The starting design is a 93-residue minibinder directed at 5-methyltetrahydrofolate--homocysteine methyltransferase from Desulfosporosinus sp. I2, whose sequence here may be a single domain of the enzyme.

Target sequence: MIIVGELINSTRKAIAKAIEEKDKAYLQDLTRQQAEAGAHYIDVNGASGGDELENVKWLVELIQEVIDVPLCIDSPNPQALKVGLELCSKKPMINSISAEPERWELVLPLVEQYKSKVIILCMDDKGMPESIEDRFESLIS

Starting design: RSARDELLDLLRADADDDDDDGPYSLRIRIIISVDENGDYTMEVTVTTPDGRIVARVVDPPASRDEVAAIFAPAAAGDFKELRARLAALVQNQ

A model of the two together, with the target as the first chain:
Amino acid sequence: MIIVGELINSTRKAIAKAIEEKDKAYLQDLTRQQAEAGAHYIDVNGASGGDELENVKWLVELIQEVIDVPLCIDSPNPQALKVGLELCSKKPMINSISAEPERWELVLPLVEQYKSKVIILCMDDKGMPESIEDRFESLIS
Amino acid sequence: RSARDELLDLLRADADDDDDDGPYSLRIRIIISVDENGDYTMEVTVTTPDGRIVARVVDPPASRDEVAAIFAPAAAGDFKELRARLAALVQNQ
């Protein structure tokens, strides 16, 4: 089972604040913790806390300084995906494709160009928010 | 009981019911990879509401268009059909 560490997600207030304040040491410490806990990929979401393209560039660079674990680039914006994927030093993952056909047409060419993995997340018609985003829950198997 | 058989039971329980029987919502995660030869693999992961996780690697159809076609039912909101197609892939391994 592939385990993705998802703590570096700018929808979390602490992460958005760390991006705004350029708190590199805090984010690198979270990166190390996820790798040490056994994450196979480290997810990177820089959508909040400033300019997304600059955030993704800065996050990918600082994360790769401290781990060898490959990255998962997490963005609704295809340009942010491309920026992050170009900087990955190892074969990356994309998070995610929804089932919508327009999204598939934008993202599948990137999967092929970068030889990436891609996550497809499907929920039933009950559409519940996930509570399993913590890396510790993902690692209990 | 193998991970394959457990995954099939989970996928089929939801696909075969009328609906509303869902004693739980399933979260389905699929990871698709393309190797250097252009060959596809999929990891299908099902998480139950109580947090139990079942995962299995399967070989999907070979082309991008065939892979996209597996997920077309989800775009139409037909998750019963999506689960049935995933179960068929798992069974044919």
């Amino acid at each position: 089972m592939i385990i993705v560490g998802e703590l570096i997600n700018s929808t979390r207030k602490a992460i958005a604040k760390a991006i705004e304040e350029k708190d590199k040491a805090y984010l690198q410490d979270l990166t190390r913790q996820q790798a040490e806990a056994g994450a196979h990929y480290i997810d990177v979401n820089g959508a909040s806390g400033g300019d997304e393209l600059e955030n993704v560039k800065w996050l990918v660079e600082l994360i790769q300084e401290v781990i060898d674990v490959p990255l998962c680039i997490d963005s609704p914006n295809p340009q942010a995906l491309k920026v992050g994927l170009e900087l990955c030093s190892k074969k990356p993952m994309i998070n995610s494709i929804s089932a919508e056909p327009e999204r598939w047409e934008l993202v599948l060419p990137l999967v092929e160009q970068y030889k990436s993995k891609v996550i497809i997340l499907c929920m039933d018609d009950k559409g519940m928010p996930e509570s399993i985003e913590d890396r510790f829950e993902s690692l209990i198997s | 009981r193998s991970a394959r058989d457990e995954l099939l039971d989970l996928l089929r329980a939801d696909a075969d019911d009328d609906d509303d029987d869902g004693p739980y919502s399933l979260r389905i995660r699929i990871i698709i990879s393309v190797d250097e030869n252009g060959d596809y693999t999929m990891e299908v992961t099902v998480t139950t509401p109580d947090g139990r996780i079942v995962a299995r690697v399967v070989d999907p159809p070979a082309s991008r268009d065939e892979v996209a076609a597996i997920f077309a039912p989800a775009a139409a909101g037909d998750f019963k059909e999506l689960r049935a197609r995933l179960a068929a892939l798992v069974q044919n391994q």

The binder's first strand runs alongside a target strand, with Ile28, Ile30 and Ile32 making backbone hydrogen bonds to target Cys122, Ile120 and Val118. Its second helix lies against the target helix bearing Trp104, Leu108 and Glu112. Its second and third strands reach target Met1, and its third helix covers target Cys122 through Asp124. Every structure and every effect on binding described here is an in silico prediction, not a measurement.

## Variant 1: positions 25 and 28

With aspartate in place of Ser25 and leucine in place of Ile28, the variant performs on par with the starting design in silico. Position 25 loses its contact with target Lys126, while Leu28 trades a backbone hydrogen bond to target Cys122 for packing against it. Binder Val34 gains a backbone bond to target Ser116, so gains and losses may cancel. Neither edit is kept.

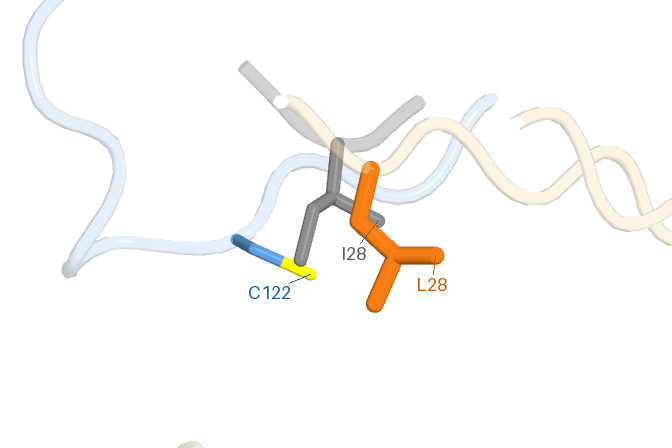
Leucine in place of Ile28 near target Cys122, with the old side chain in gray, the new one in orange and the target in blue. Throughout, dashed lines are the polar contacts of just the one model drawn; only those that persist from model to model count as bonds in the text.

## Variant 2: position 64

Lysine in place of Arg64 leaves in silico performance about level and is not adopted. Arginine packs against target Leu108 and Glu112 and forms a salt bridge with the latter. Lysine holds only Leu108, which suggests that a long, positive side chain can serve here even without that bridge.

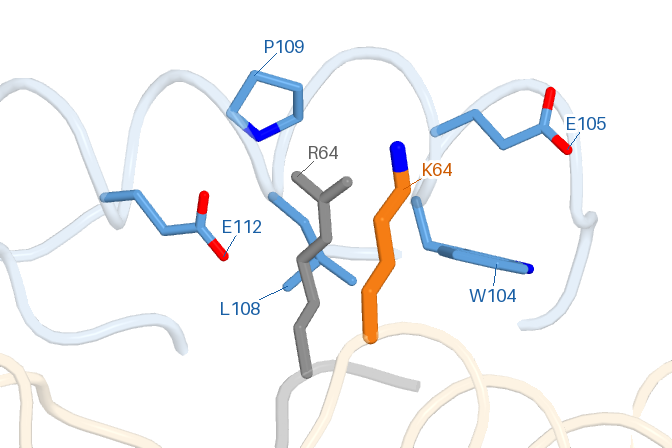
Lysine in place of Arg64, with target Leu108, Pro109 and Glu112.

## Variant 3: positions 43 and 64

Combining lysine in place of Glu43 with histidine in place of Arg64 gives a variant that underperforms in silico. Glu43 originally rests on target Met1 and hydrogen-bonds to the backbone of target Ile2, and Arg64 pairs with target Glu112. The variant has no reliable placement on the target. Either the charge reversal or the shorter, mostly neutral histidine could be responsible, and both are dropped.

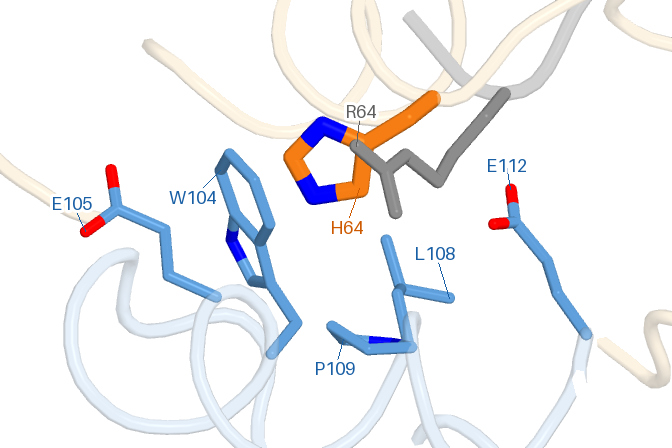
Histidine in place of Arg64, with target Leu108, Pro109 and Glu112.

## Variant 4: positions 32 and 35

Phenylalanine in place of Ile32, together with serine in place of Asp35, underperforms in silico and is set aside. Ile32 bonds to the backbone of target Val118 and packs against target Ile120, whereas Asp35 only grazes target Lys91. The new binding mode is uncertain. A bulky ring might crowd the paired strands, but the edits are not tested separately.

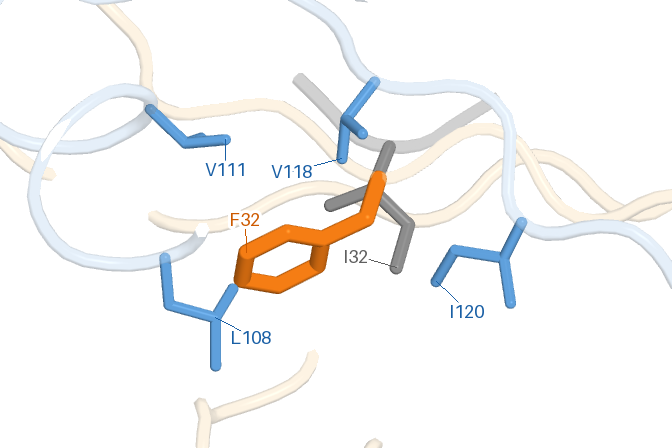
Phenylalanine in place of Ile32, with target Leu108, Val111, Val118 and Ile120.

## Variant 5: position 75

Leucine in place of Ala75 underperforms the running best by a wide margin in silico. The alanine, in the second helix, sits against target Ala99, and with leucine no dependable complex emerges. There is probably too little room for a branched side chain, and alanine stays.

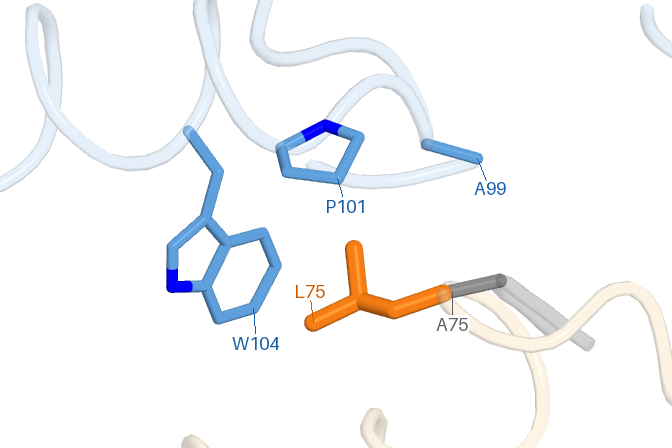
Leucine in place of Ala75, with target Ala99, Pro101 and Trp104.

## Variant 6: position 29

The variant with leucine in place of Arg29 matches the running best in silico and is not retained. Arginine hydrogen-bonds to the backbone of target Ile2 and packs against target Ile119; leucine merely brushes target Ile119, Leu121 and Ile132. Binder Glu43 also lets go of the target's N-terminus, but new backbone bonds to target Ser116 and Met123 may compensate.

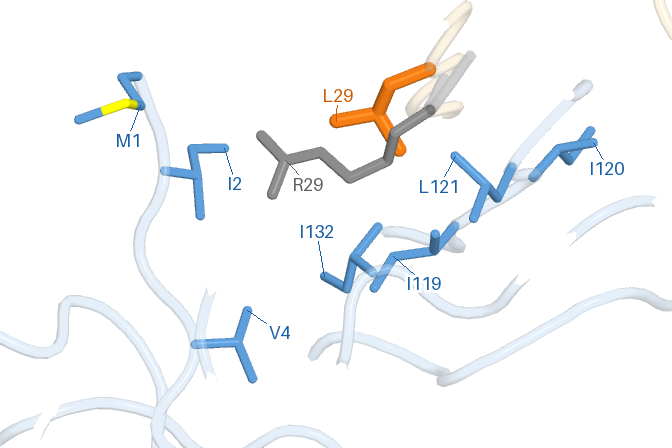
Leucine in place of Arg29, with target Ile2, Ile119, Leu121 and Ile132.

## Variant 7: positions 26 and 33

Alanine in place of Leu26 and aspartate in place of Ser33 together make no appreciable difference in silico. Loop position 26 is peripheral with either side chain. Asp33 replaces a hydrogen bond to target Lys117 with salt bridges to target Lys91 and Lys117, whose benefit may be offset by the cost of shedding water. The running best is unchanged.

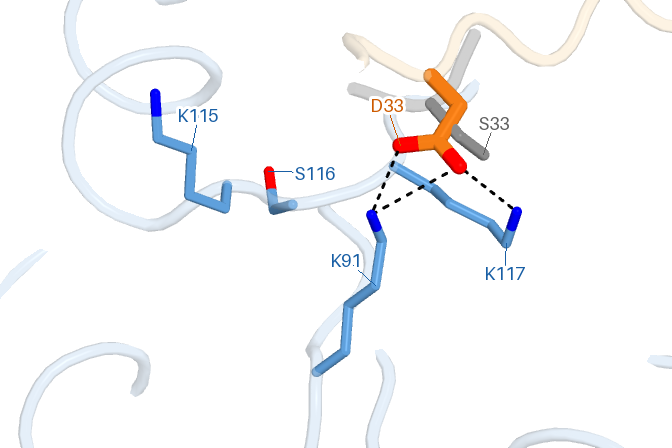
Aspartate in place of Ser33, with target Lys91 and Lys117.

## Variant 8: position 64

With glutamine in place of Arg64, the design underperforms in silico. Arginine's contacts with target Leu108 and Glu112 give way to a complex that cannot be modelled with confidence. Since lysine is tolerated, positive charge, length or both appear to matter beside this acidic helix. Arginine remains.

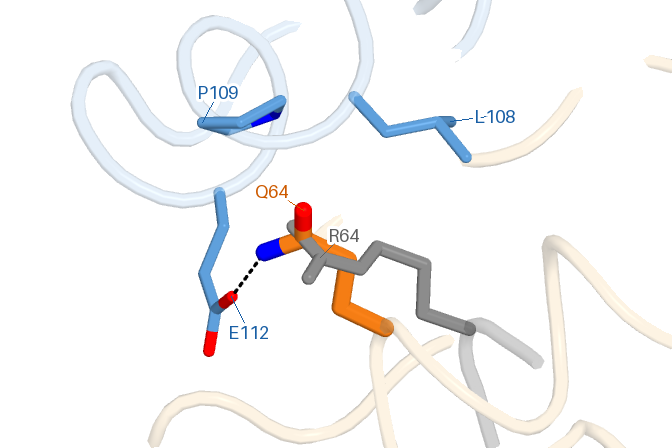
Glutamine in place of Arg64, with target Leu108, Pro109 and Glu112.

## Variant 9: position 68

Lysine in place of Ala68 outperforms the starting design in silico and enters the running best. Alanine touches target Trp104, whereas lysine lies along target Leu108 and forms a salt bridge with target Glu105. Its hydrocarbon stem and charged tip plausibly suit these neighboring nonpolar and acidic residues, outweighing the loss of binder Glu43's contacts with the target's N-terminus.

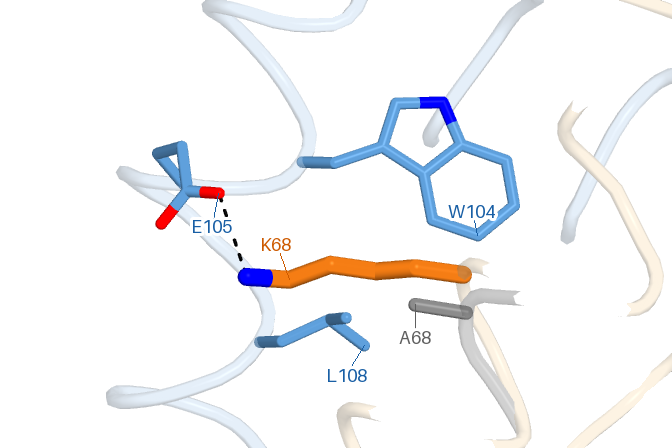
Lysine in place of Ala68, with target Trp104, Glu105 and Leu108.

## Variant 10: position 75

Given glycine in place of Ala75, the variant underperforms heavily in silico and is discarded. Alanine now packs against target Pro101, while glycine scarcely reaches target Ala99. The first strand also shifts, with Ile28 bonding to target Met123 instead of Cys122. Glycine removes a methyl group and tends to weaken helices; taken with the leucine result, this suggests a snug, alanine-sized space.

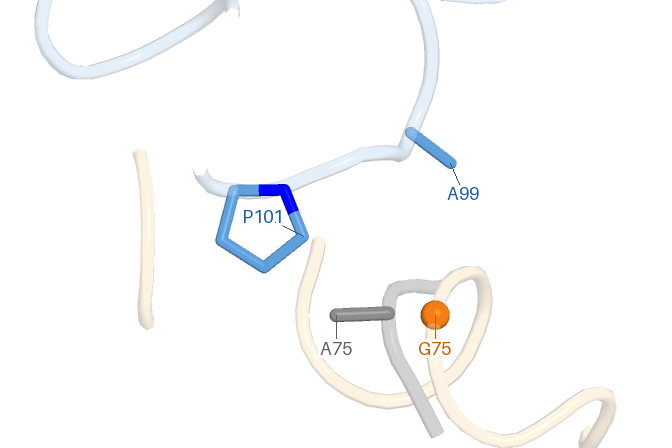
Glycine in place of Ala75, with target Ala99 and Pro101.

## Variant 11: position 71

Methionine in place of Phe71 outperforms the running best in silico and is carried forward with Lys68. It keeps the ring's contacts with target Trp104 and Ile120 but gives up target Cys122. Binder Lys68 and Ala75 now also reach Trp104, although binder Val67 loses it. The flexible side chain may let the helix settle more comfortably around the tryptophan.

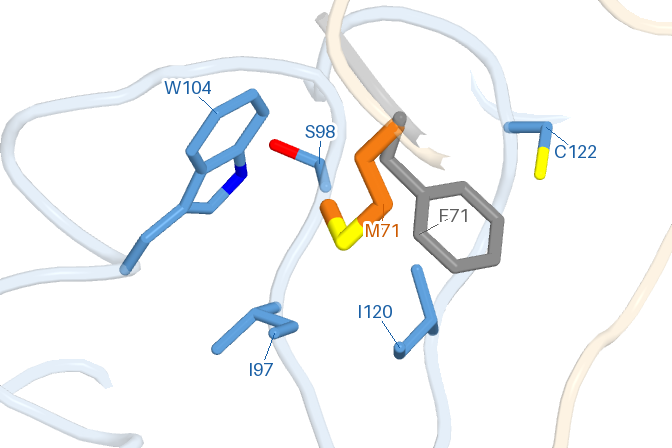
Methionine in place of Phe71, with target Trp104, Ile120 and Cys122.

## Variant 12: positions 33 and 34

Aspartate in place of Ser33, paired with arginine in place of Val34, underperforms markedly in silico. Asp33 again bridges target Lys91 and Lys117. Arg34 keeps the backbone bond to target Lys91 but loses valine's packing on target Val111 and Lys115 and its backbone bond to target Ser116. As Asp33 is tolerated in variant 7, arginine is the likelier cause, perhaps by bringing positive charge among lysines. Neither edit is retained.

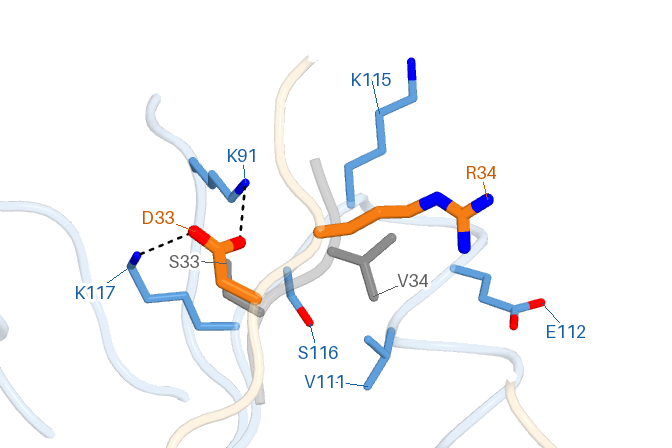
Arginine in place of Val34 and aspartate in place of Ser33, with target Lys91, Val111, Lys115, Ser116 and Lys117.

## Variant 13: positions 30 and 64

The variant carrying valine in place of Ile30 and lysine in place of Arg64 strongly underperforms in silico and is dropped. Val30 still holds target Ile120 but no longer reaches target Cys122. Lys64 preserves the salt bridge with target Glu112 while losing packing against it and target Pro109. Thinner packing at both sites may add up, though this variant cannot apportion the loss.

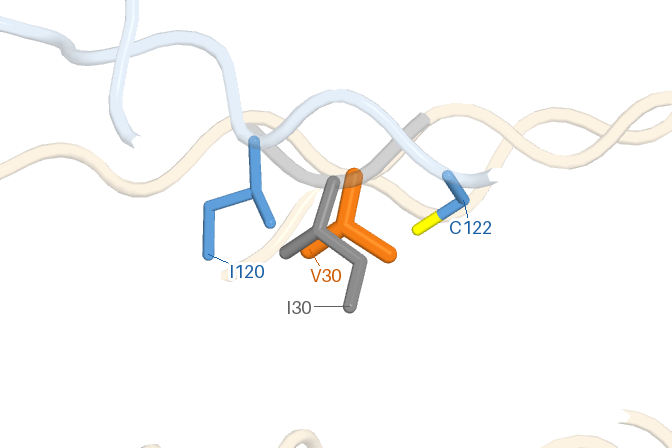
Valine in place of Ile30, with target Ile120 and Cys122.

## Variant 14: positions 34 and 74

With tyrosine in place of Val34 and leucine in place of Ala74, the design outperforms the running best in silico. Tyr34 maintains the backbone bonds to target Lys91 and Ser116 and packs on target Lys115 and Glu112, leaving target Val111. Where Ala74 is barely in contact, leucine fills in against target Ser98, Ala99 and Cys122. Either could help by burying more surface, and both are carried forward.

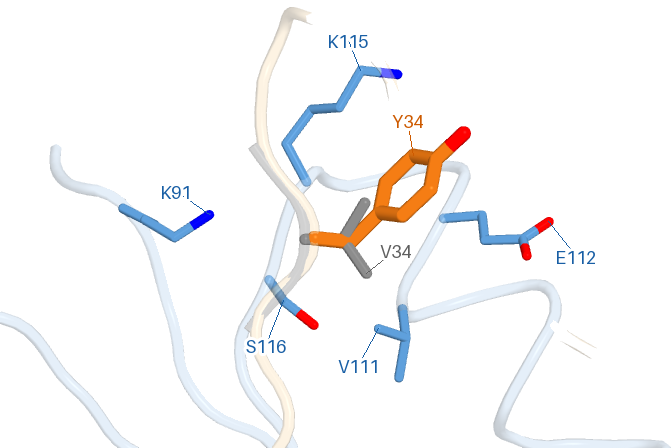
Tyrosine in place of Val34, with target Lys91, Val111, Glu112, Lys115 and Ser116.

## Variant 15: position 40

Phenylalanine in place of Tyr40 underperforms by a large margin in silico. Tyrosine, on the second strand, hydrogen-bonds to target Glu112, and phenylalanine makes no lasting contact with the target. Only the hydroxyl is removed, which points to that bond as an important anchor. Tyrosine is kept.

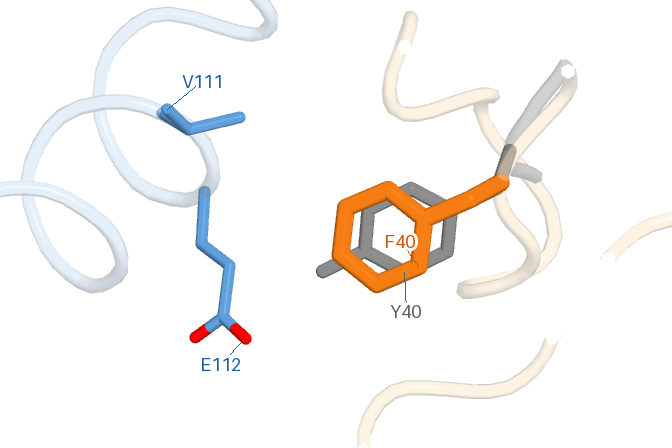
Phenylalanine in place of Tyr40, with target Val111 and Glu112.

## Variant 16: position 33

On its own, aspartate in place of Ser33 performs comparably to the running best in silico and is not adopted. Serine packs against target Lys117, and aspartate adds salt bridges to it and to target Lys91. These added charge pairs bring no net predicted gain, and the neutral result strengthens the case against Arg34 in variant 12.

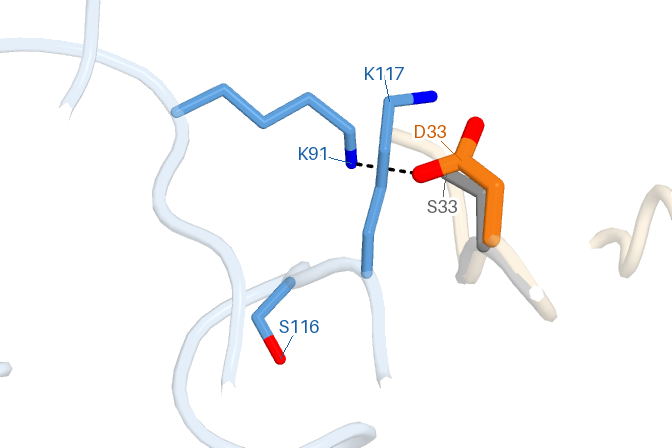
Aspartate in place of Ser33, with target Lys91, Ser116 and Lys117.

## Variant 17: position 30

Valine in place of Ile30, as a single edit, underperforms in silico. It retains target Ile120 but exchanges packing on target Cys122 for packing and a backbone bond with target Leu121, while binder Leu74 loses target Ser98. Isoleucine's extra carbon seems to fill the space beside Cys122 better, so isoleucine stays.

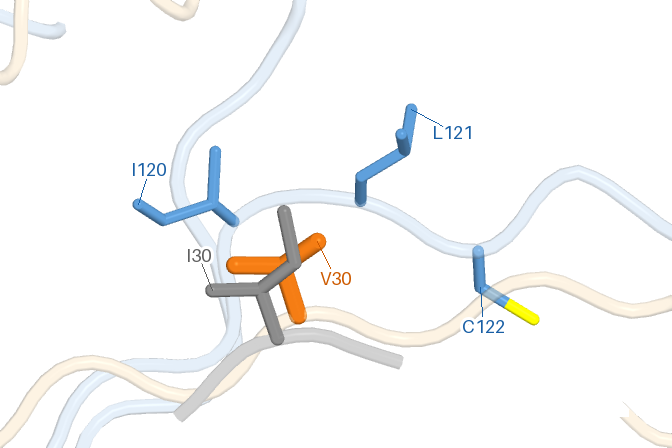
Valine in place of Ile30, with target Ile120, Leu121 and Cys122.

## Variant 18: positions 25 and 30

Glycine in place of Ser25, combined with valine in place of Ile30, underperforms in silico, and neither is kept. Ser25 has no stable target contact at this stage, and glycine only skims target Asp124. Val30 once more falls short of target Cys122, which is probably enough to explain the result.

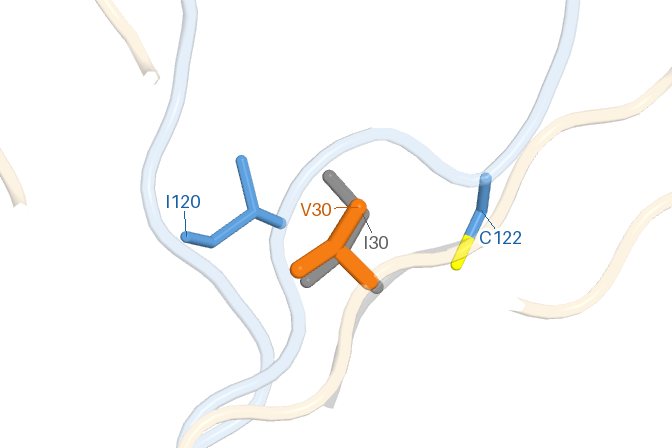
Valine in place of Ile30, with target Ile120 and Cys122.

## Final design and the target's preferences

The overall best is variant 14, which carries Tyr34, Lys68, Met71 and Leu74. It far outperforms the starting design in silico, and its interface is predicted with confidence.

Final design: RSARDELLDLLRADADDDDDDGPYSLRIRIIISYDENGDYTMEVTVTTPDGRIVARVVDPPASRDEVKAIMAPLAAGDFKELRARLAALVQNQ

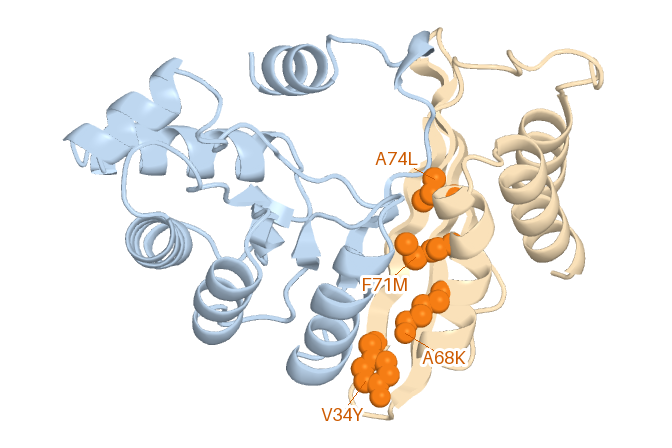
The whole final complex, with the target in pale blue, the binder in pale orange and the side chains that differ from the start as orange spheres.

The predictions favor a binder that pairs its backbone with the target from Ser116 to Cys122 through positions 28, 30, 32 and 34. Along this strand they prefer isoleucine at 30, long enough to reach target Cys122. On the second helix, they favor flexible methionine at 71 against target Ile97, Trp104 and Ile120, and alanine at 75 against target Pro101 and Trp104. Tyrosine at 34 and leucine at 74 are favored as a pair, with their separate contributions unknown.

The target's acidic helix is predicted to suit long, positive side chains, with lysine at 68 for target Glu105 and arginine at 64 for target Glu112. That same glutamate also appears to need the hydroxyl of binder Tyr40.

The predictions disfavor valine at 30, phenylalanine at 40, glutamine at 64, leucine or glycine at 75 and, probably, arginine at 34. Salt bridges from position 33 to the target's lysines offer no predicted advantage.